Designing a minibinder for a FeoA-like protein

The target is a ferrous iron transporter FeoA-like domain-containing protein from Bacillota, or possibly one domain of it. Its binding site spans strands, helices and loops, mixing nonpolar side chains with several arginines.

Target sequence: MANKPLPLSNLAVGTKGKVESILIDGLLRRRLLDLGVVPGSVIEVVRVSPNGDPTAYLIKGALIGLRENEAKHILVHPI

Starting binder, 77 residues: SNSKETITIPVKDADGKKPKPDQDVTLTFEFDGKKETSVVSGGELKDKKYTQIFVTSDADYTVEVDADNTATVTVTQ

Co-folded model of the target and the binder:
Amino acid sequence: MANKPLPLSNLAVGTKGKVESILIDGLLRRRLLDLGVVPGSVIEVVRVSPNGDPTAYLIKGALIGLRENEAKHILVHPI
Amino acid sequence: SNSKETITIPVKDADGKKPKPDQDVTLTFEFDGKKETSVVSGGELKDKKYTQIFVTSDADYTVEVDADNTATVTVTQ
């Protein structure tokens, strides 16, 4: 049985996920793809803001802040 | 289209001095009427320019903060 991917927003701080799919359309999708959020990329969860949102992710050497509303649509496999 | 803003962020320890490398610093940014916060170590801030990109549905906000507590925000849509 293939592992079901999880929303990126469900990963705990200090863990990594490998991107399976991006369920985001339009210009936001393109901007994420340009930042390296593509299938096969490894994303590390670095820290959560004091108020609980956004979360800082490490993606291809860049620190990227994503809100839960965006991150939940990026499906990853924990690694 | 891109635009540039400069936001001065007060970066101080409890005594009003520059942060030590192991000291947490809370950065507060205000974009488009919304506050965003992040916590970084003093070492990250003092050793080089801190850079983080905030991705929102409407725009990307690239924030660069230097050791002199100057923040430059570039908005990309």

In the starting complex, binder Ile53 and Val55, on the fourth strand, form backbone hydrogen bonds with the target strand carrying Leu63 and Gly65. Target Arg31, Arg47 and Arg67 meet other parts of the binder. All structures and binding effects here come from computation rather than experiment. Each step ranks a variant against the running best, initially the starting binder.

After putting tryptophan in place of Asp58, does the binder bind the target more or less avidly?

Prediction: Less avidly, it seems. The binder's loop aspartate only grazes target Arg31, and with tryptophan the complex cannot be modelled reliably. The loop may accommodate a bulky ring poorly, but the contacts do not establish a cause.

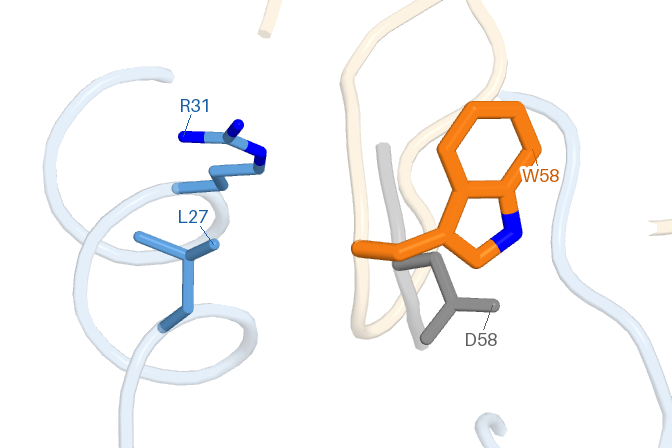
Tryptophan in place of Asp58 near target Leu27 and Arg31, with the old side chain gray, the new one orange and target residues blue. Here and below, any dashes link polar atoms that lie close in one sampled model; a bond that most other predictions lack is treated as absent in the text.

If the binder had histidine in place of Glu36 and leucine in place of Asp58, would binding suffer?

Prediction: Yes, binding is expected to suffer greatly. Binder Glu36 forms a salt bridge with target Arg67, and the variant has no dependable bound structure. Removing two loop acids near target arginines plausibly costs attraction, though their effects cannot be separated.

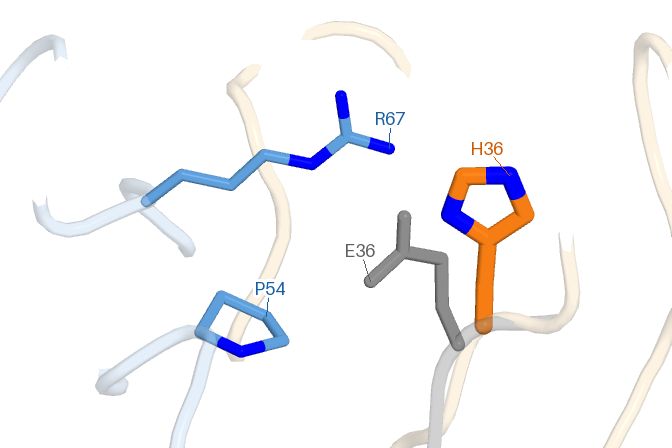
Histidine in place of Glu36, overlaid on the earlier pose beside target Pro54 and Arg67.

How would you rate valine in place of Ile53 as a modification to the binder?

Prediction: Harmful, most likely. Besides pairing with the target strand, binder Ile53 rests against target Ile64. Valine is one carbon smaller and may fill that space less well, although its placement is too uncertain to tell.

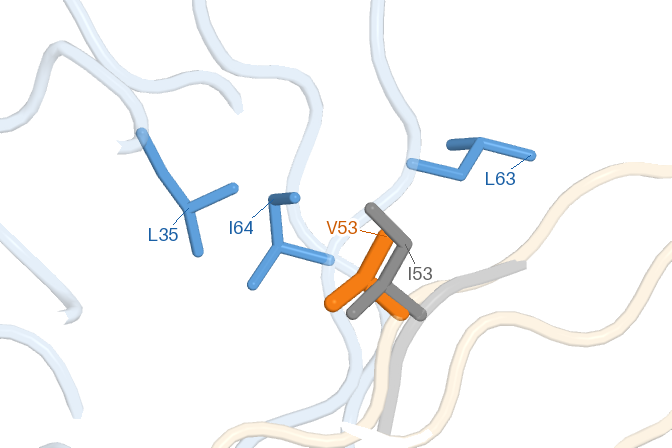
Valine in place of Ile53, with target Leu35, Leu63 and Ile64.

What happens to target engagement with arginine in place of Lys34 and glutamate in place of Asp58?

Prediction: Probably weaker engagement. Binder Lys34 lies near the similarly positive target Arg67, and binder Asp58 near target Arg31. Both loop mutations keep their charge while adding length. No trustworthy complex emerges, so contacts cannot explain the decline.

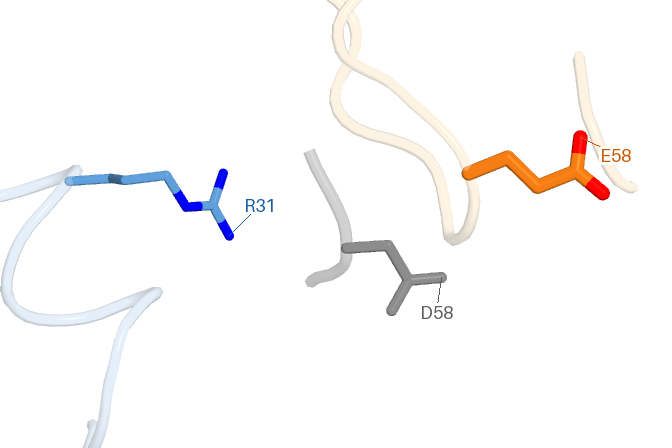
Glutamate in place of Asp58, overlaid on the earlier pose beside target Arg31.

With glycine in place of Asp22 and proline in place of Gly42, does the binder bind more or less avidly?

Prediction: More avidly, it seems. Neither position, one in a loop and one on the third strand, contacts the target steadily before or after. However, binder Ser41 now packs against target Arg47, and binder Phe54 against target Gly65. Glycine frees a backbone and proline restricts it, so the pair may act by adjusting the binder's shape. Both mutations enter the running best.

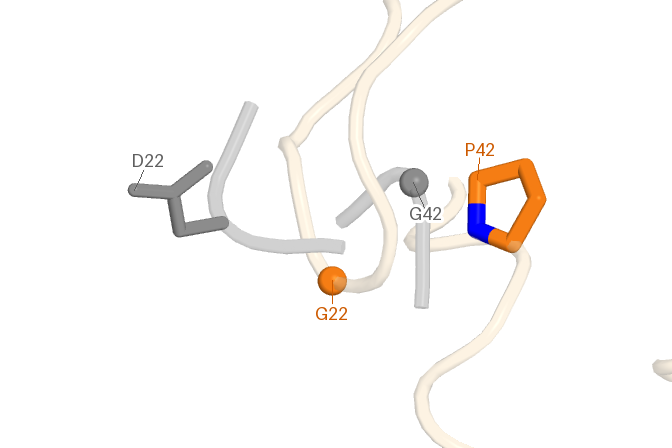
Glycine in place of Asp22 and proline in place of Gly42, with the old binder overlaid on the new pose and no target residue close enough to draw.

Would binding suffer with alanine in place of Val39 and serine in place of Asp60?

Prediction: Yes, modelled binding suffers. Binder Val39 touches target Ser49 and Pro50, whereas alanine reaches only Ser49. On the binder's fifth strand, Asp60 packs against target Arg31 and forms a salt bridge with it, while serine hardly reaches it. New contacts to that arginine from binder Val55, Asp58 and Gln77 apparently fail to compensate.

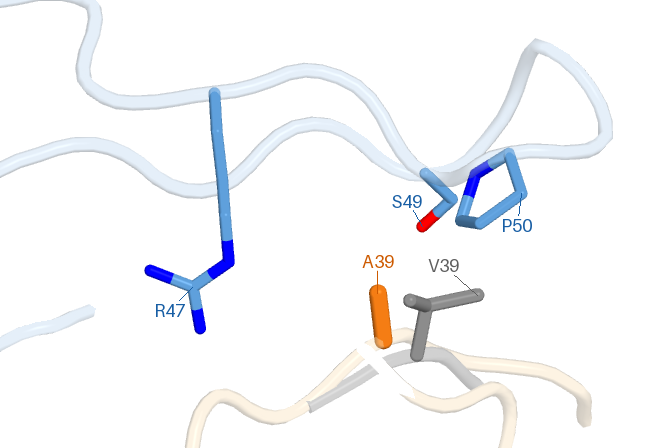
Alanine in place of Val39, with target Arg47, Ser49 and Pro50.

How does arginine in place of Gln52 rate as a modification?

Prediction: Harmful, most likely. Binder Gln52, on the fourth strand, lies against target Leu63. With arginine the binder sits differently, and the new residue contacts target Pro54, hydrogen-bonds to the Gly65 backbone and forms a salt bridge with Glu70. It also presses against target Arg67, so charge repulsion or the altered seating may outweigh those gains.

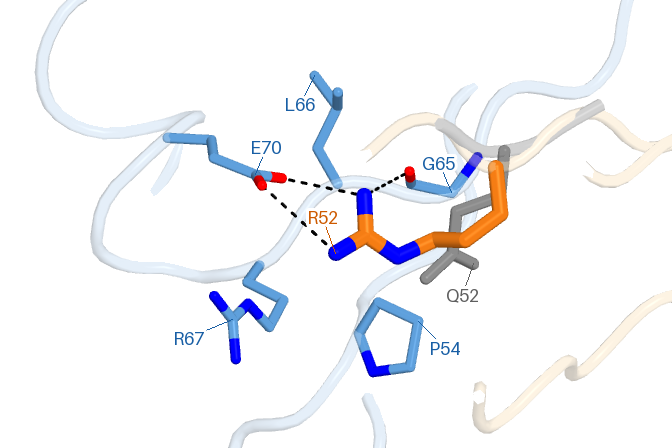
Arginine in place of Gln52, with the old binder overlaid on the new pose near target Pro54, Gly65, Arg67 and Glu70.

What consequence would you predict for serine in place of Asp60 on its own?

Prediction: Probably weaker engagement. The salt bridge and packing with target Arg31 again give way to a glancing contact. With binder Val39 intact, this points to a real contribution from the aspartate.

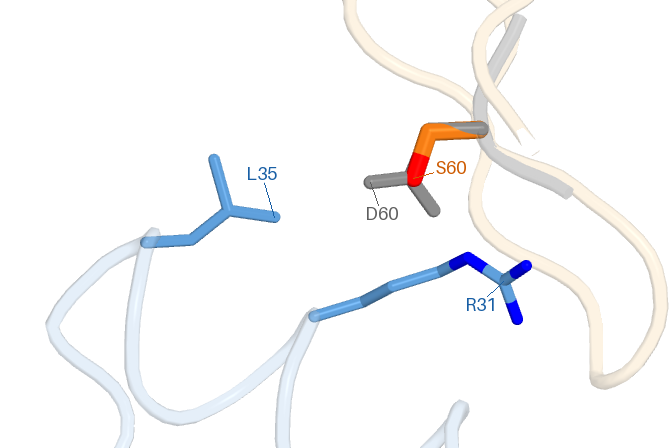
Serine in place of Asp60, with target Arg31 and Leu35.

After putting glutamate in place of Ser41, is binding more or less avid?

Prediction: Less avid, it seems. Binder Ser41, on the third strand, hydrogen-bonds to target Arg47 and packs against it. Glutamate keeps the packing and makes a salt bridge. That exchange looks favorable, so the contacts leave the result unexplained.

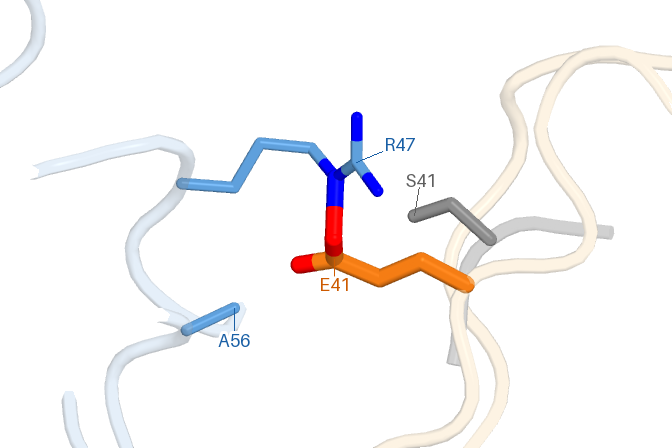
Glutamate in place of Ser41, with target Arg47 and Ala56.

If threonine stood in place of Asp60, would binding suffer?

Prediction: Yes, it is expected to suffer. Like serine, threonine is neutral and only brushes target Arg31. Other contacts shift: binder Ile53 gains target Leu35, for example, while binder Thr56 loses its backbone hydrogen bond to target Arg31. The missing salt bridge is the likeliest common cause.

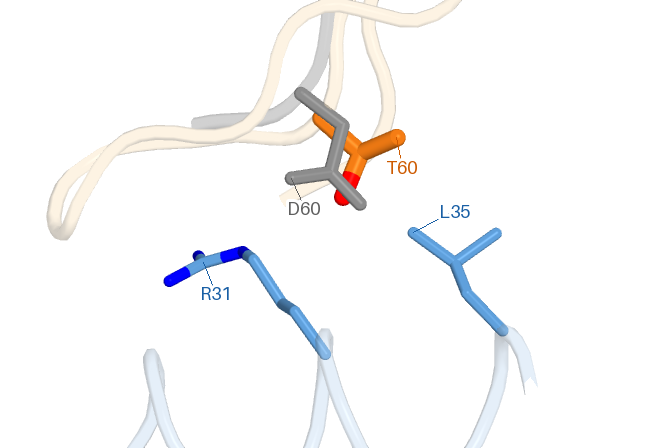
Threonine in place of Asp60, with target Arg31 and Leu35.

How would you rate aspartate in place of Glu36 together with glutamate in place of Val39?

Prediction: Harmful, most likely. Binder position 36 keeps its salt bridge to target Arg67, and position 39 still meets target Ser49 and Pro50. Binder Ser41, however, stops packing against target Arg47. The third strand may be disturbed, but neither mutation can be singled out.

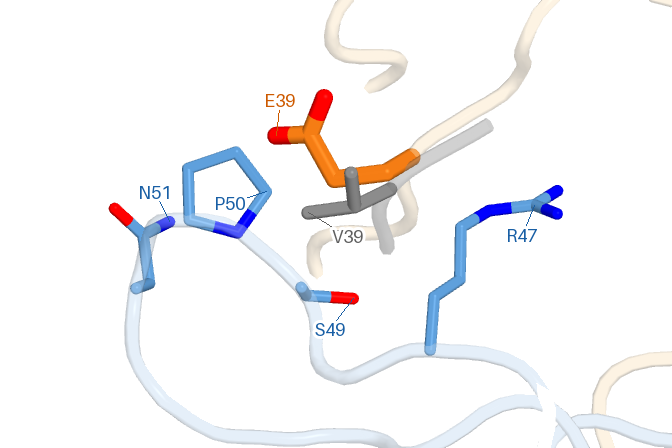
Glutamate in place of Val39, with target Arg47, Ser49, Pro50 and Asn51.

What does valine in place of Ser41 do to target engagement?

Prediction: Probably much stronger engagement. Valine gives up serine's hydrogen bond and scarcely touches target Arg47, but neighboring binder Val40 now settles against target Arg47, Val48 and Ser49. Valine favors strand conformations and may help seat that neighbor. The gain comes although binder Glu36 loses its salt bridge to target Arg67 and binder Val39 leaves target Ser49. Val41 joins Gly22 and Pro42 in the running best.

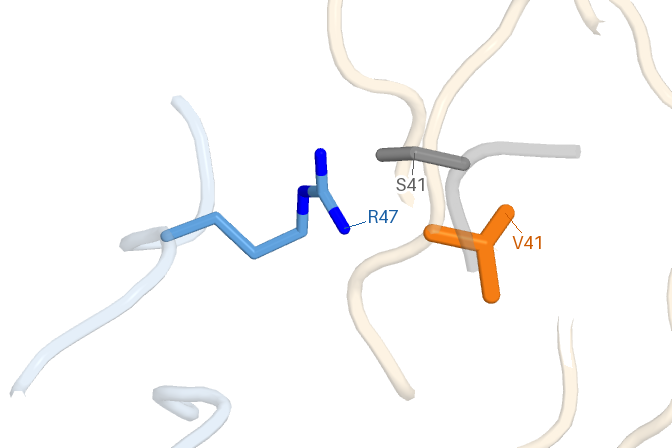
Valine in place of Ser41, with target Arg47.

With isoleucine in place of Val40 and proline in place of Leu45, does the binder bind more or less avidly?

Prediction: Far less avidly, it seems. Binder Val40 nestles among target Arg47, Val48, Ser49 and Thr55, whereas isoleucine makes no lasting contact. Binder Pro42 also loses the packing on target Arg47 that it has in the running best. Isoleucine may be too large, though proline could distort the binder's loop at position 45, which has no steady target contact in either design.

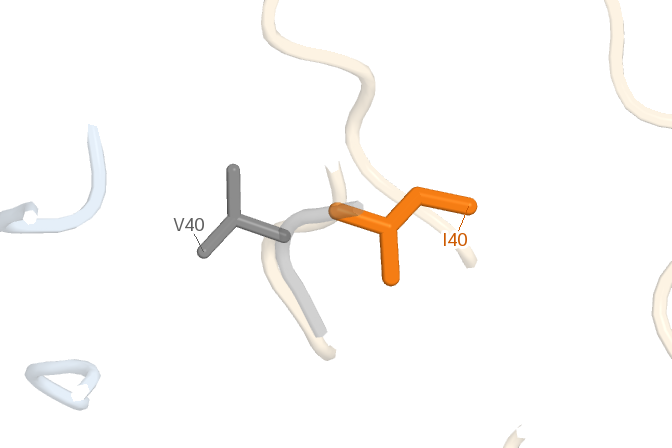
Isoleucine in place of Val40, with the old binder overlaid on the new pose and no target residue near enough to draw.

Would binding suffer with tyrosine in place of Val40?

Prediction: Yes, computed binding suffers severely. Tyrosine keeps none of valine's four target contacts, and binder Pro42 again parts from target Arg47. This single mutation suggests that the spot has little room for a larger side chain.

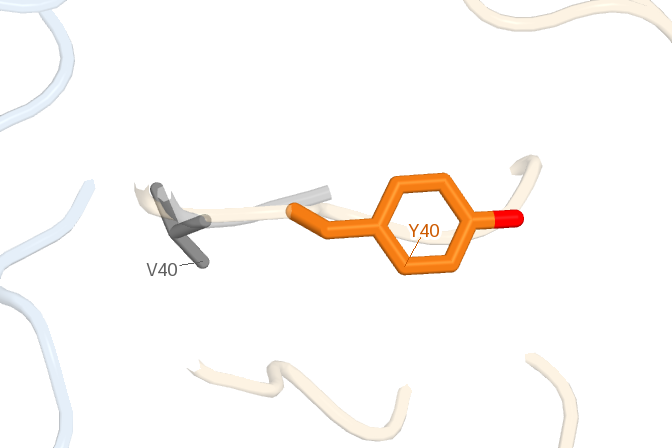
Tyrosine in place of Val40, with the old binder overlaid on the new pose and no target residue within drawing range.

How does aspartate in place of Thr37 rate as a modification?

Prediction: Very harmful, most likely. Binder Thr37 skims target Arg67, while aspartate lies against target Pro54. Despite new contacts from binder Thr56 and Ala59, binder Asp24 loses its packing and salt bridge with target Arg47, and binder Val40 loses target Val48. Aspartate suits strands less well than threonine and may unsettle the third strand.

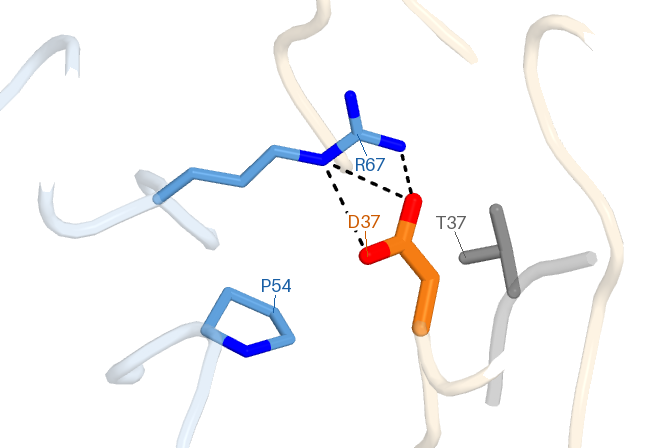
Aspartate in place of Thr37, with the old binder overlaid on the new pose near target Pro54 and Arg67.

What follows for engagement from lysine in place of Glu5 and threonine in place of Asp60?

Prediction: Probably weaker engagement. Binder loop position 5 makes no consistent target contact with either residue. Threonine again forfeits the salt bridge to target Arg31, and binder Val55 shifts its packing from target Leu66 to Arg31. Since threonine alone is unfavorable in an earlier step, it is the likelier cause.

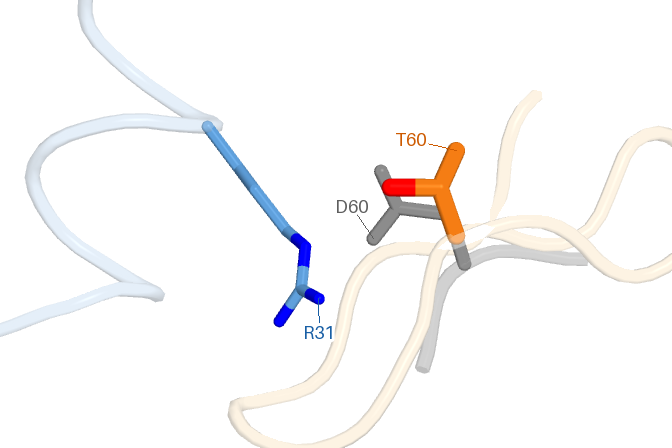
Threonine in place of Asp60, with target Arg31.

After putting tryptophan in place of Tyr50 and leucine in place of Asp60, is binding more or less avid?

Prediction: Less avid, it seems. On the binder's fourth strand, tryptophan still rests on target Leu63 but lacks tyrosine's hydrogen bond to target Arg47. Leucine packs against target Arg31 without a salt bridge, and binder Val40 loses target Val48 and Thr55. Packing alone appears insufficient, though either mutation could be responsible.

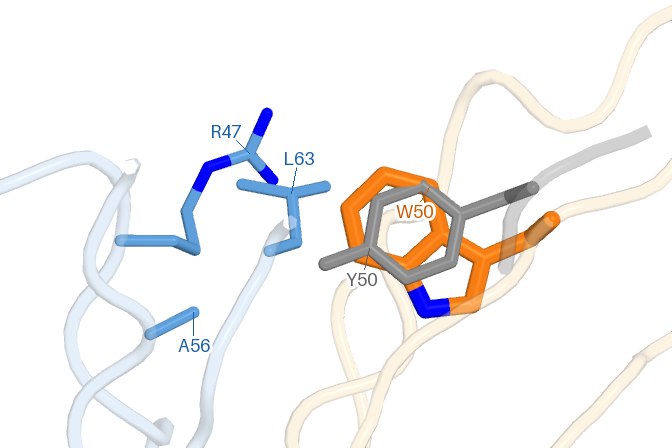
Tryptophan in place of Tyr50, with target Arg47, Ala56 and Leu63.

The best design overall carries glycine in place of Asp22, valine in place of Ser41 and proline in place of Gly42. It ranks far above the start in predicted binding, and its interface is modelled with confidence.

Final sequence: SNSKETITIPVKDADGKKPKPGQDVTLTFEFDGKKETSVVVPGELKDKKYTQIFVTSDADYTVEVDADNTATVTVTQ

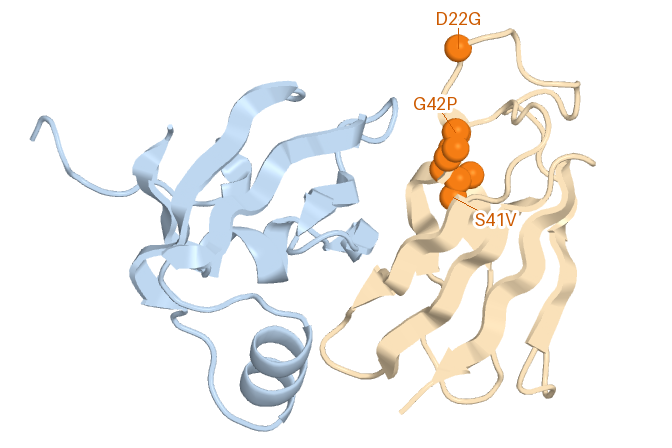
The whole final complex, with the target pale blue, the binder pale orange and side chains that differ from the start as orange spheres.

For this target, the predictions favor a binder strand paired with target Leu63 and Gly65 and lined with nonpolar Ile53, Phe54 and Val55. Around it, they favor acidic binder Asp60 facing target Arg31, binder Asp24 and Tyr50 engaging target Arg47, and a compact Val40 against target residues 47 to 49. Binder Val41 and the Gly22 and Pro42 pair seem to help mainly by positioning other residues. Within the binder, the predictions disfavor neutral residues at 60, extra bulk at 40 or 58, a smaller side chain at 53, arginine at 52, and acids at 37 or 41, even where a new salt bridge forms.